Interviewer: The target is a Toprim domain-containing protein, with this sequence: MPIRVIEMASPFEEHQTRYPLLGRGVGPNWVVMAIVSNCPTSDLRALVARLGGKWSGWTAMCLCPSHADRTPSLSIRQGDRGILVTCHAGCDATDVLRDLRRIANLPRITPAEVSGQQAMQPSAYLAIWRAAGQIEGTLAEHYVRRVRNIWAPLDDLRFHPRCPQGQGSLVSFKPALLVAMRKDGAIKAIQRIFLDPSTATYTDKLVLGQAIGAAWTNGFPAKAIGICEGFETAAAYTSLTGIQAWATMGAKRFHQVNIPASVETVILLADNDAEGRRARDRAAESYRRPGLAIETEWPPGRMNDWAQLLKR

The starting minibinder has this sequence: MTEKEEDGLAEIMMMLFELAQAGASEEELRAELLKFMAEKGLEFDPDQVMEYAEKFMEEYKNKEQ

Predicted starting complex, target first:
């Protein structure tokens, strides 16, 4: 198994009643300050019987379901909110709980265990992103390929057919191309590009999340990258040149990208207007560091951005 | 936990948000949640999912401008 999860570091963490009846198969619940001995429920007794286990007081020794076991090596007891398990042969307690859940139809996993334990606050941009699907065969693909004429392979794009737009009682749900914005490899924001179903043209672009320092990167950072304001500009530049281009989704963030040390060259691809020239100048100053070459490229002629080269 | 469980929780949040915006009662939301979990083979605690959904909707509404 590529994942090693240490579940039972401490009996006290399991006794913190995170497990309603049978244990939850999640996370670092290894802090234990005391052992809880509760009368086993009928469900736990049935599970122990299925495992060929024998009770000694309120602790059962069972055959472990997670390894080939000829002698009982798994201790099980009733915790305040679930079961507590230790495989004395050294199996990962998360694997044991998963296998027990399959055997006994274990209680449902909580959202806190799924999302981690820290903030207990949902992350709206991340939930929208995770609920979205691939763009292939969707309105979003039509927008990118047919409306914008961008044919480069693109990463970190999804389509949500019912993406929320607006606030309070004025929230509507519309089809949207989602563009992930990353900082240090983690998604921190999304740009929602809302699409007209009849024309596949965009109707609005809104960023949700923590966009400062983040950008659409179109994959793992290359050694040479462009920096653009707009997603379409960045994707067009990549399609025209083969050079990975990043998008900040606004001029105010153009100079604020967290550029990894692995990047050796930045090409500033600001919009060809007064605001873009100011953004370029600020970025050239802000990104200066040893080992980083900073270049500037302007679109040809009187074009405002590189996406205009792809218009038909 | 698993990617499928994280994706399933996200789908639930979106479903409950849309239903709540359409005027569904808490009882109606819970019924749809239980139905969705059964159809997808998801084993979340429905009481905690409902609480998480309330926080999700509040967080979205407080930040979306």
């Amino acid at each position: 198994m590529p994942i090693r999860v240490i579940e039972m570091a401490s009996p006290f963490e399991e006794h913190q009643t995170r497990y309603p009846l049978l244990g939850r198969g999640v996370g670092p619940n290894w802090v234990v300050m005391a052992i809880v001995s509760n009368c086993p429920t009928s469900d736990l007794r049935a599970l122990v019987a299925r495992l060929g286990g024998k009770w000694s007081g309120w602790t059962a020794m069972c055959l472990c379901p997670s390894h080939a076991d000829r002698t009982p090596s798994l201790s099980i007891r009733q915790g305040d909110r679930g079961i507590l398990v230790t495989c004395h042969a050294g199996c990962d307690a998360t694997d044991v709980l998963r296998d027990l859940r399959r055997i006994a139809n274990l209680p449902r996993i909580t959202p806190a265990e799924v999302s981690g334990q820290q903030a207990m606050q949902p992350s709206a941009y991340l939930a929208i992103w995770r609920a979205a699907g691939q763009i292939e065969g969707t309105l979003a693909e039509h927008y990118v390929r047919r409306v914008r004429n961008i044919w480069a392979p693109l990463d970190d794009l999804r389509f949500h057919p019912r993406c929320p737009q607006g606030q309070g009682s004025l929230v509507s749900f519309k089809p949207a191309l989602l563009v992930a914005m990353r900082k240090d490899g983690a998604i921190k924001a999304i740009q929602r590009i809302f699409l007209d179903p009849s024309t596949a043209t965009y109707t609005d672009k809104l960023v949700l999340g923590q966009a400062i320092g983040a950008a659409w990167t179109n994959g793992f950072p290359a050694k040479a990258i462009g920096i653009c304001e707009g997603f379409e500009t960045a994707a067009a530049y990549t399609s025209l040149t083969g050079i990975q281009a990043w998008a900040t989704m606004g001029a105010k963030r153009f100079h604020q990208v967290n550029i990894p040390a692995s990047v050796e060259t930045v090409i500033l691809l600001a919009d060809n207007d007064a605001e873009g020239r100011r953004a370029r100048d600020r970025a050239a100053e802000s990104y200066r560091r040893p080992g980083l070459a900073i270049e500037t490229e302007w679109p040809p002629g009187r074009m405002n951005d590189w996406a205009q080269l792809l218009k038909r | 936990m698993t990617e499928k469980e994280e994706d399933g929780l996200a789908e639930i949040m979106m479903m409950l948000f849309e239903l709540a915006q359409a005027g569904a009662s808490e009882e109606e939301l819970r019924a749809e949640l239980l139905k969705f979990m059964a159809e997808k083979g998801l084993e979340f605690d429905p009481d905690q999912v409902m609480e998480y959904a309330e926080k999700f909707m509040e967080e979205y509404k407080n930040k979306e401008q």

Designer: All structures and binding effects here come from computation, not from measurement.

Interviewer: How does the binder fare with F17V+F44S?

Designer: The pair is predicted to be severely damaging. In the starting design, F17 on helix 1 rests against target P164, V171 and F173, while loop residue F44 has no consistent partner. Valine may be too short for that hydrophobic patch, but the candidate cannot be placed reliably on the target, and either substitution could be responsible.

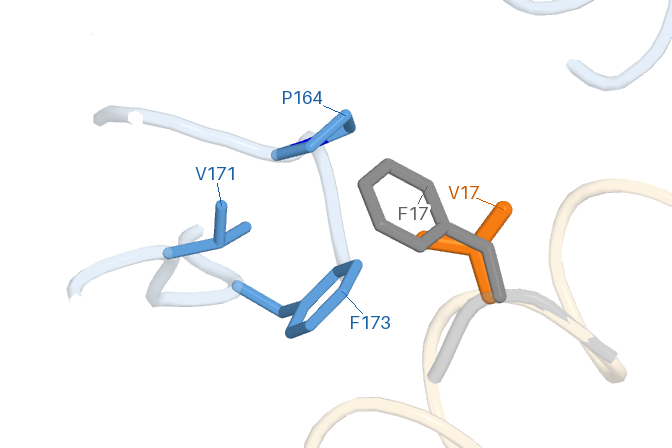
F17V overlaid on the parent's pose near target P164, V171 and F173, with the old side chain gray, the new one orange and target residues blue. These views use one predicted model apiece and draw its polar contacts as dashes; the text follows the consensus of the predictions, so the two can differ.

Interviewer: What about E6I+F56V?

Designer: This is also predicted to be very damaging, and no dependable binding arrangement emerges. The parent's E6 forms a salt bridge with target R130, and F56 on helix 3 covers target P122, A124 and A127. Losing either the charge or the broad aromatic surface could explain the result.

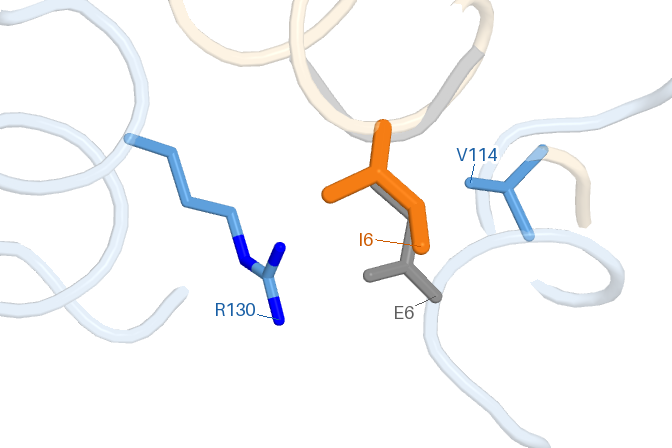
E6I overlaid on the parent's pose, beside target V114 and R130.

Interviewer: What does Q48I do alone?

Designer: It is predicted to be highly damaging. Q48 on helix 3 makes no persistent contact with the target, yet with isoleucine the binder's placement becomes uncertain. The contacts do not explain why.

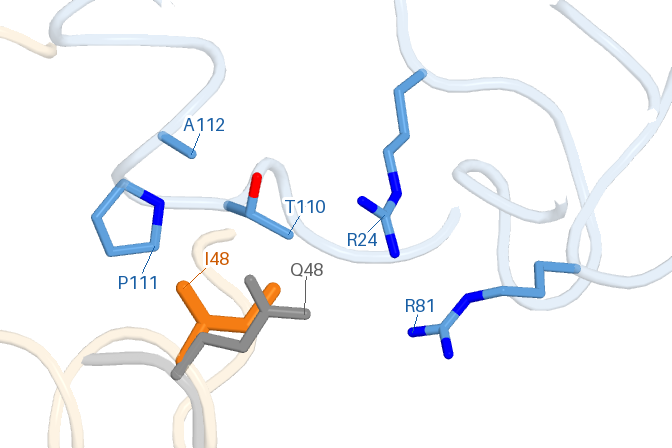
Q48I overlaid on the parent's pose, with target R24, R81, T110, P111 and A112.

Interviewer: And F44Y+K55V?

Designer: Heavy damage is predicted, again without a trustworthy complex. The parent's K55 leans on target P122, whereas F44 has no regular contact. Valine has less reach than lysine and suits a helix less well, which may matter, although the hydroxyl added at position 44 could also contribute.

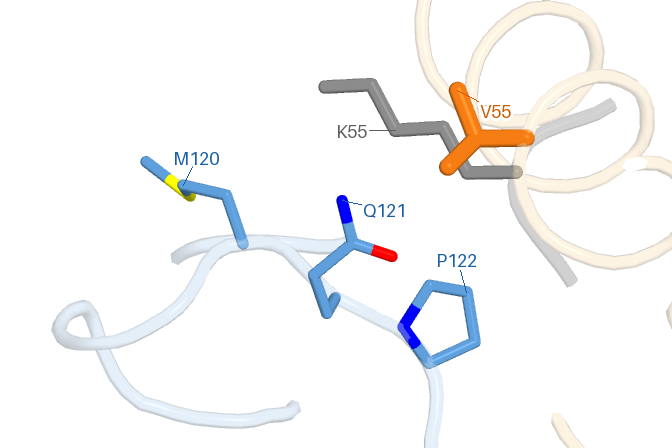
K55V overlaid on the parent's pose, near target M120, Q121 and P122.

Interviewer: How does E43N+K61A compare?

Designer: It is predicted to be advantageous and becomes the parent. Loop residue N43 grazes target L106 and P107, where E43 had no steady partner, and A61 gives up the lysine's contact with target G168. The binder repositions, and its Y60 loses hydrogen bonds to target R192 and the P164 backbone. These changes offer no clear reason for the gain.

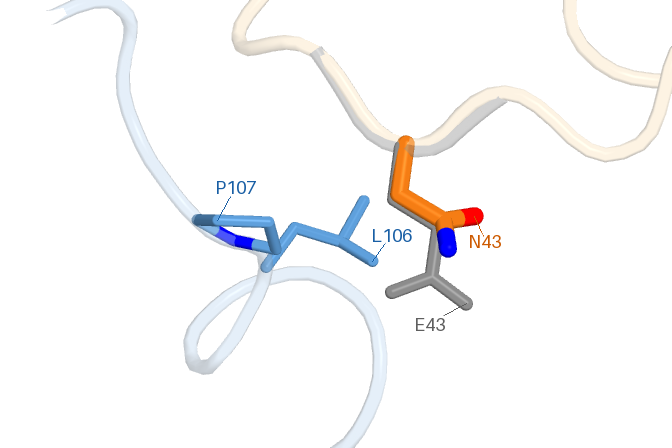
E43N near target L106 and P107, with the old binder overlaid on the new pose.

Interviewer: What happens with E18I+E27L?

Designer: That candidate is predicted to be damaging. I18 still touches target R162 and F173, but cannot form the glutamate's salt bridge with R162. Position 27 on helix 2 stays out of the interface. The lost charge pair is a plausible cause, and new contacts from binder E5, E6 and L9 evidently do not compensate.

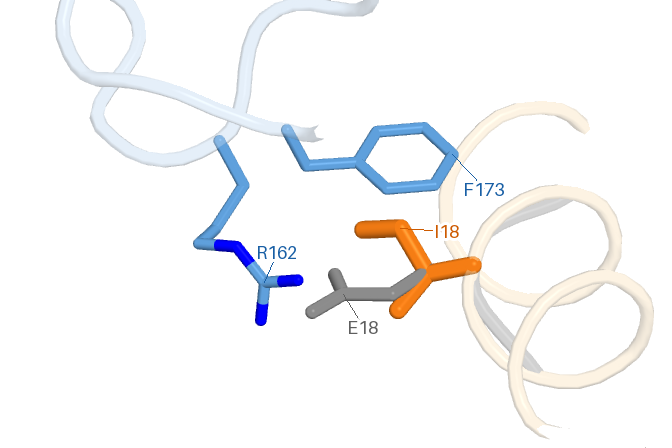
E18I beside target R162 and F173, with the old binder overlaid on the new pose.

Interviewer: And with E27D+Y60M?

Designer: The prediction is strongly damaging. The parent's Y60 lies against target A124, P164 and L208 and hydrogen bonds to the G166 backbone. Methionine retains only A124 and P164. The binder moves, and its Q21 loses a hydrogen bond to the target's G168 backbone. Since D27 remains out of contact, losing tyrosine's ring and hydroxyl is the likelier cause.

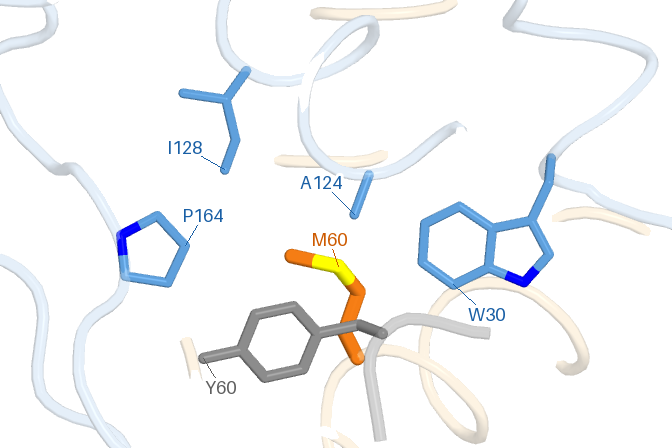
Y60M among target W30, A124, I128 and P164, with the old binder overlaid on the new pose.

Interviewer: What is the effect of F17Y?

Designer: It is predicted to be damaging. Tyrosine meets the same target residues as phenylalanine, P164, V171 and F173, but the binder settles differently. Its Y60 even regains the hydrogen bond to the P164 backbone. One inference is that the nonpolar patch around position 17 accommodates a hydroxyl poorly.

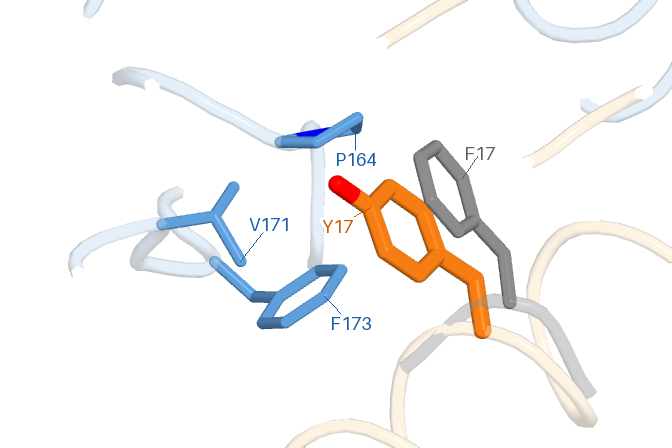
F17Y with target P164, V171 and F173.

Interviewer: Where does Q48E+Y52D stand?

Designer: It is predicted to be very damaging. D52 touches target Q121 in place of the tyrosine's P122, and E48 loses faint contacts with target R108 and I109. As the binder shifts, its K55 and F56 also leave P122. This suggests that a ring at position 52 helps seat helix 3 on the proline, though neither substitution is isolated.

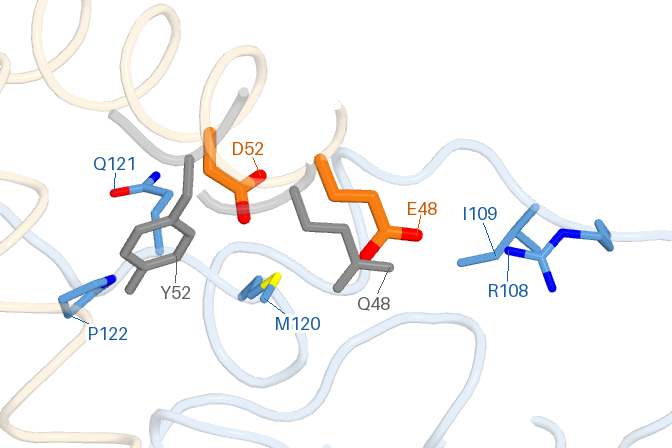
Q48E+Y52D with target R108, I109, M120, Q121 and P122.

Interviewer: What about the charge reversal E59K?

Designer: Severe damage is predicted, with no reliable placement on the target. The parent's E59 lies against target S123 and A124 and hydrogen bonds to the A124 backbone. A carboxylate can accept a hydrogen bond from a backbone NH at the start of a helix. Lysine's side chain cannot, which probably explains the loss.

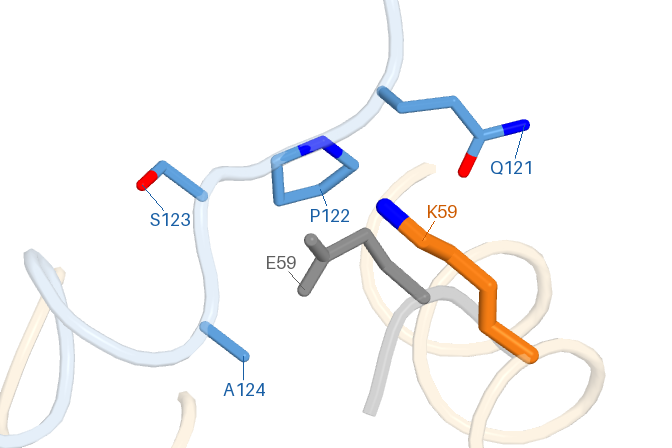
E59K overlaid on the parent's pose, near target Q121, P122, S123 and A124.

Interviewer: And E59D at the same position?

Designer: This substitution is predicted to be advantageous, so it joins E43N+K61A in the parent. Aspartate keeps the hydrogen bond to the target's A124 backbone, while the binder adjusts and its E11 slips off target A131. The shorter acid may hold the same bond with less flexibility to give up.

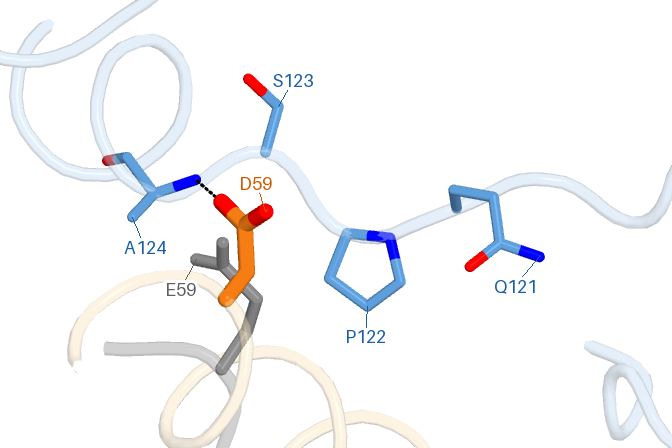
E59D with target Q121, P122, S123 and A124.

Interviewer: How does F17L+Y52F do?

Designer: Together they are predicted to be highly damaging. In a shifted complex, L17 keeps target P164 and F173 but loses V171. F52 keeps target P122 and adds P111, S115 and M120, so wider contact does not ensure a better candidate. The cost could come from poorer coverage at position 17, the missing hydroxyl at 52, or both.

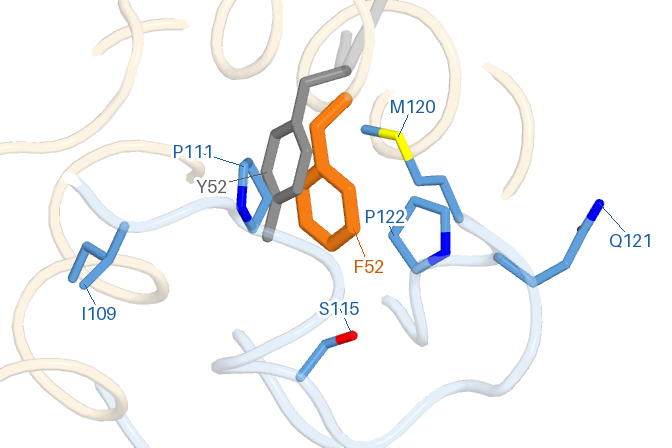
Y52F with target I109, P111, S115, M120, Q121 and P122.

Interviewer: What comes of E6Q+D59H?

Designer: The pair is predicted to be strongly damaging. Q6 stays against target R130 without the salt bridge. H59 trades the hydrogen bond to the target's A124 backbone for contact with Q121 and P122, and binder M14 leaves target P164 as the pose changes. This fits a preference for an acid at position 59, though E6Q may share the blame.

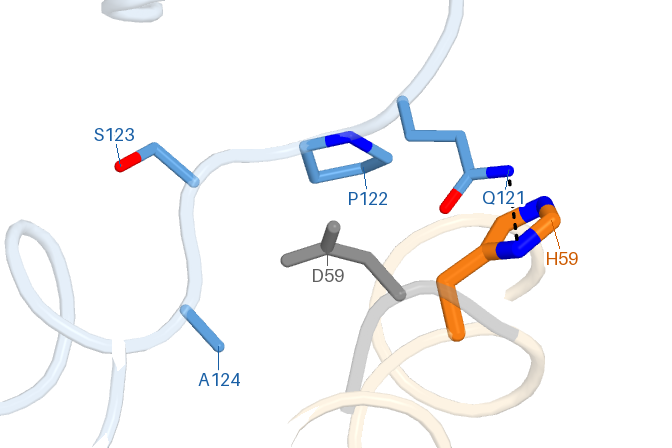
D59H with target Q121, P122, S123 and A124.

Interviewer: And D7K+K63N?

Designer: It is predicted to be advantageous, and both substitutions are carried forward. K7 gives up the aspartate's salt bridge with target R130 and only skims R130, A131 and A132. N63 hydrogen bonds to target Q210, which K63 merely brushed. The binder shifts, returning its E11 to target A131. The new hydrogen bond may help, but the credit belongs to the pair.

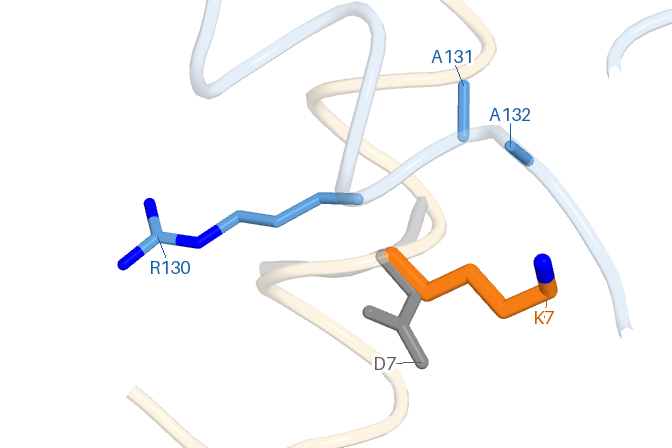
D7K near target R130, A131 and A132, with the old binder overlaid on the new pose.

Interviewer: How does K7R+E51F compare with that parent?

Designer: It is predicted to be tolerated, with no clear change, so the parent stays. R7 hydrogen bonds to the backbone of target A131 and A132, while position 51 remains without a steady partner. Binder N63 loses its bond to target Q210, so gains and losses may cancel.

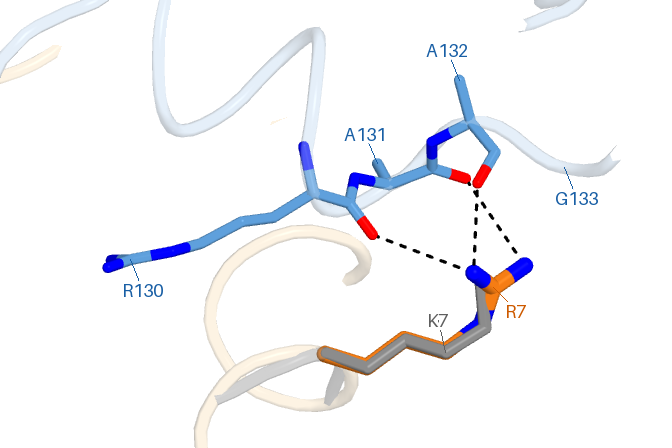
K7R near target R130, A131, A132 and G133, with the old binder overlaid on the new pose.

Interviewer: What does Q21V do?

Designer: Valine is predicted to be tolerated, essentially neutral, and is not adopted. It preserves contact with target V171 and F173 but lacks glutamine's hydrogen bond to the G168 backbone. Nonpolar contact therefore seems sufficient at this position.

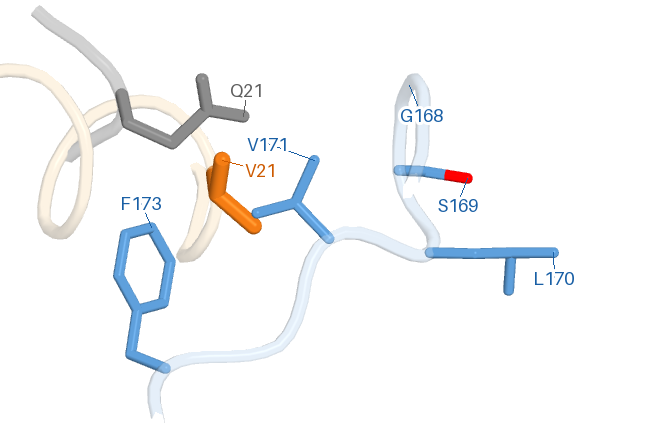
Q21V with target G168, S169, L170, V171 and F173.

Interviewer: What about M14Y+D45Y?

Designer: That combination is predicted to be severely damaging. Y14 keeps methionine's contacts with target I128, H160 and P164, adds R162 and F173, and hydrogen bonds to the R162 and C163 backbone. Y45 reaches target R108, I109 and T110, where D45 had no stable contact. These additions do not explain the result, though fitting the larger rings might strain the binder.

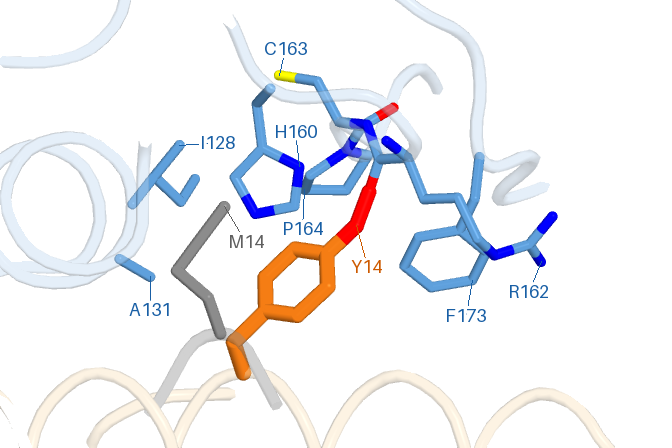
M14Y with target I128, A131, H160, R162, C163, P164 and F173.

Interviewer: Which candidate ranks highest overall?

Designer: The one carrying D7K+E43N+E59D+K61A+K63N. It is predicted to be far better than the start, with a confidently modelled interface. Its sequence is: MTEKEEKGLAEIMMMLFELAQAGASEEELRAELLKFMAEKGLNFDPDQVMEYAEKFMEDYANNEQ

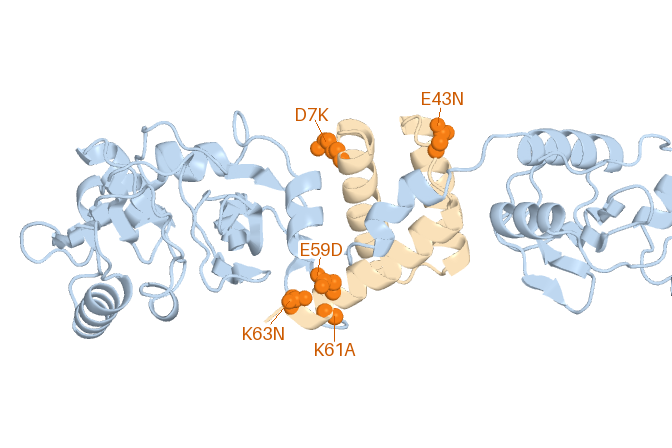
The whole final complex, with the target pale blue, the binder pale orange and side chains that differ from the start as orange spheres.

Interviewer: What does this target want from a binder?

Designer: The predictions favor nonpolar contact from helices 1 and 3. On helix 1, that means a small A10 against target A127 and A131, a flexible M14 against I128 and P164, and phenylalanine at 17 on P164, V171 and F173. Position 21 accepts glutamine or valine. On helix 3, Y52, K55 and F56 gather around target P122, while Y60 both packs against the target and bonds to its backbone near G166.

Among polar contacts, the clearest preference is an acid at binder position 59, ideally aspartate, for the target's A124 backbone. The best candidate also pairs its E18 with target R162, E64 with R192 and N63 with Q210.

The predictions disfavor F17Y, Q48I and E59K individually. With less certainty, because the substitutions come in pairs, they also argue against shrinking the interface aromatics, removing the acids at 6 and 18, or adding bulk at 14 and 45 just to gain contacts.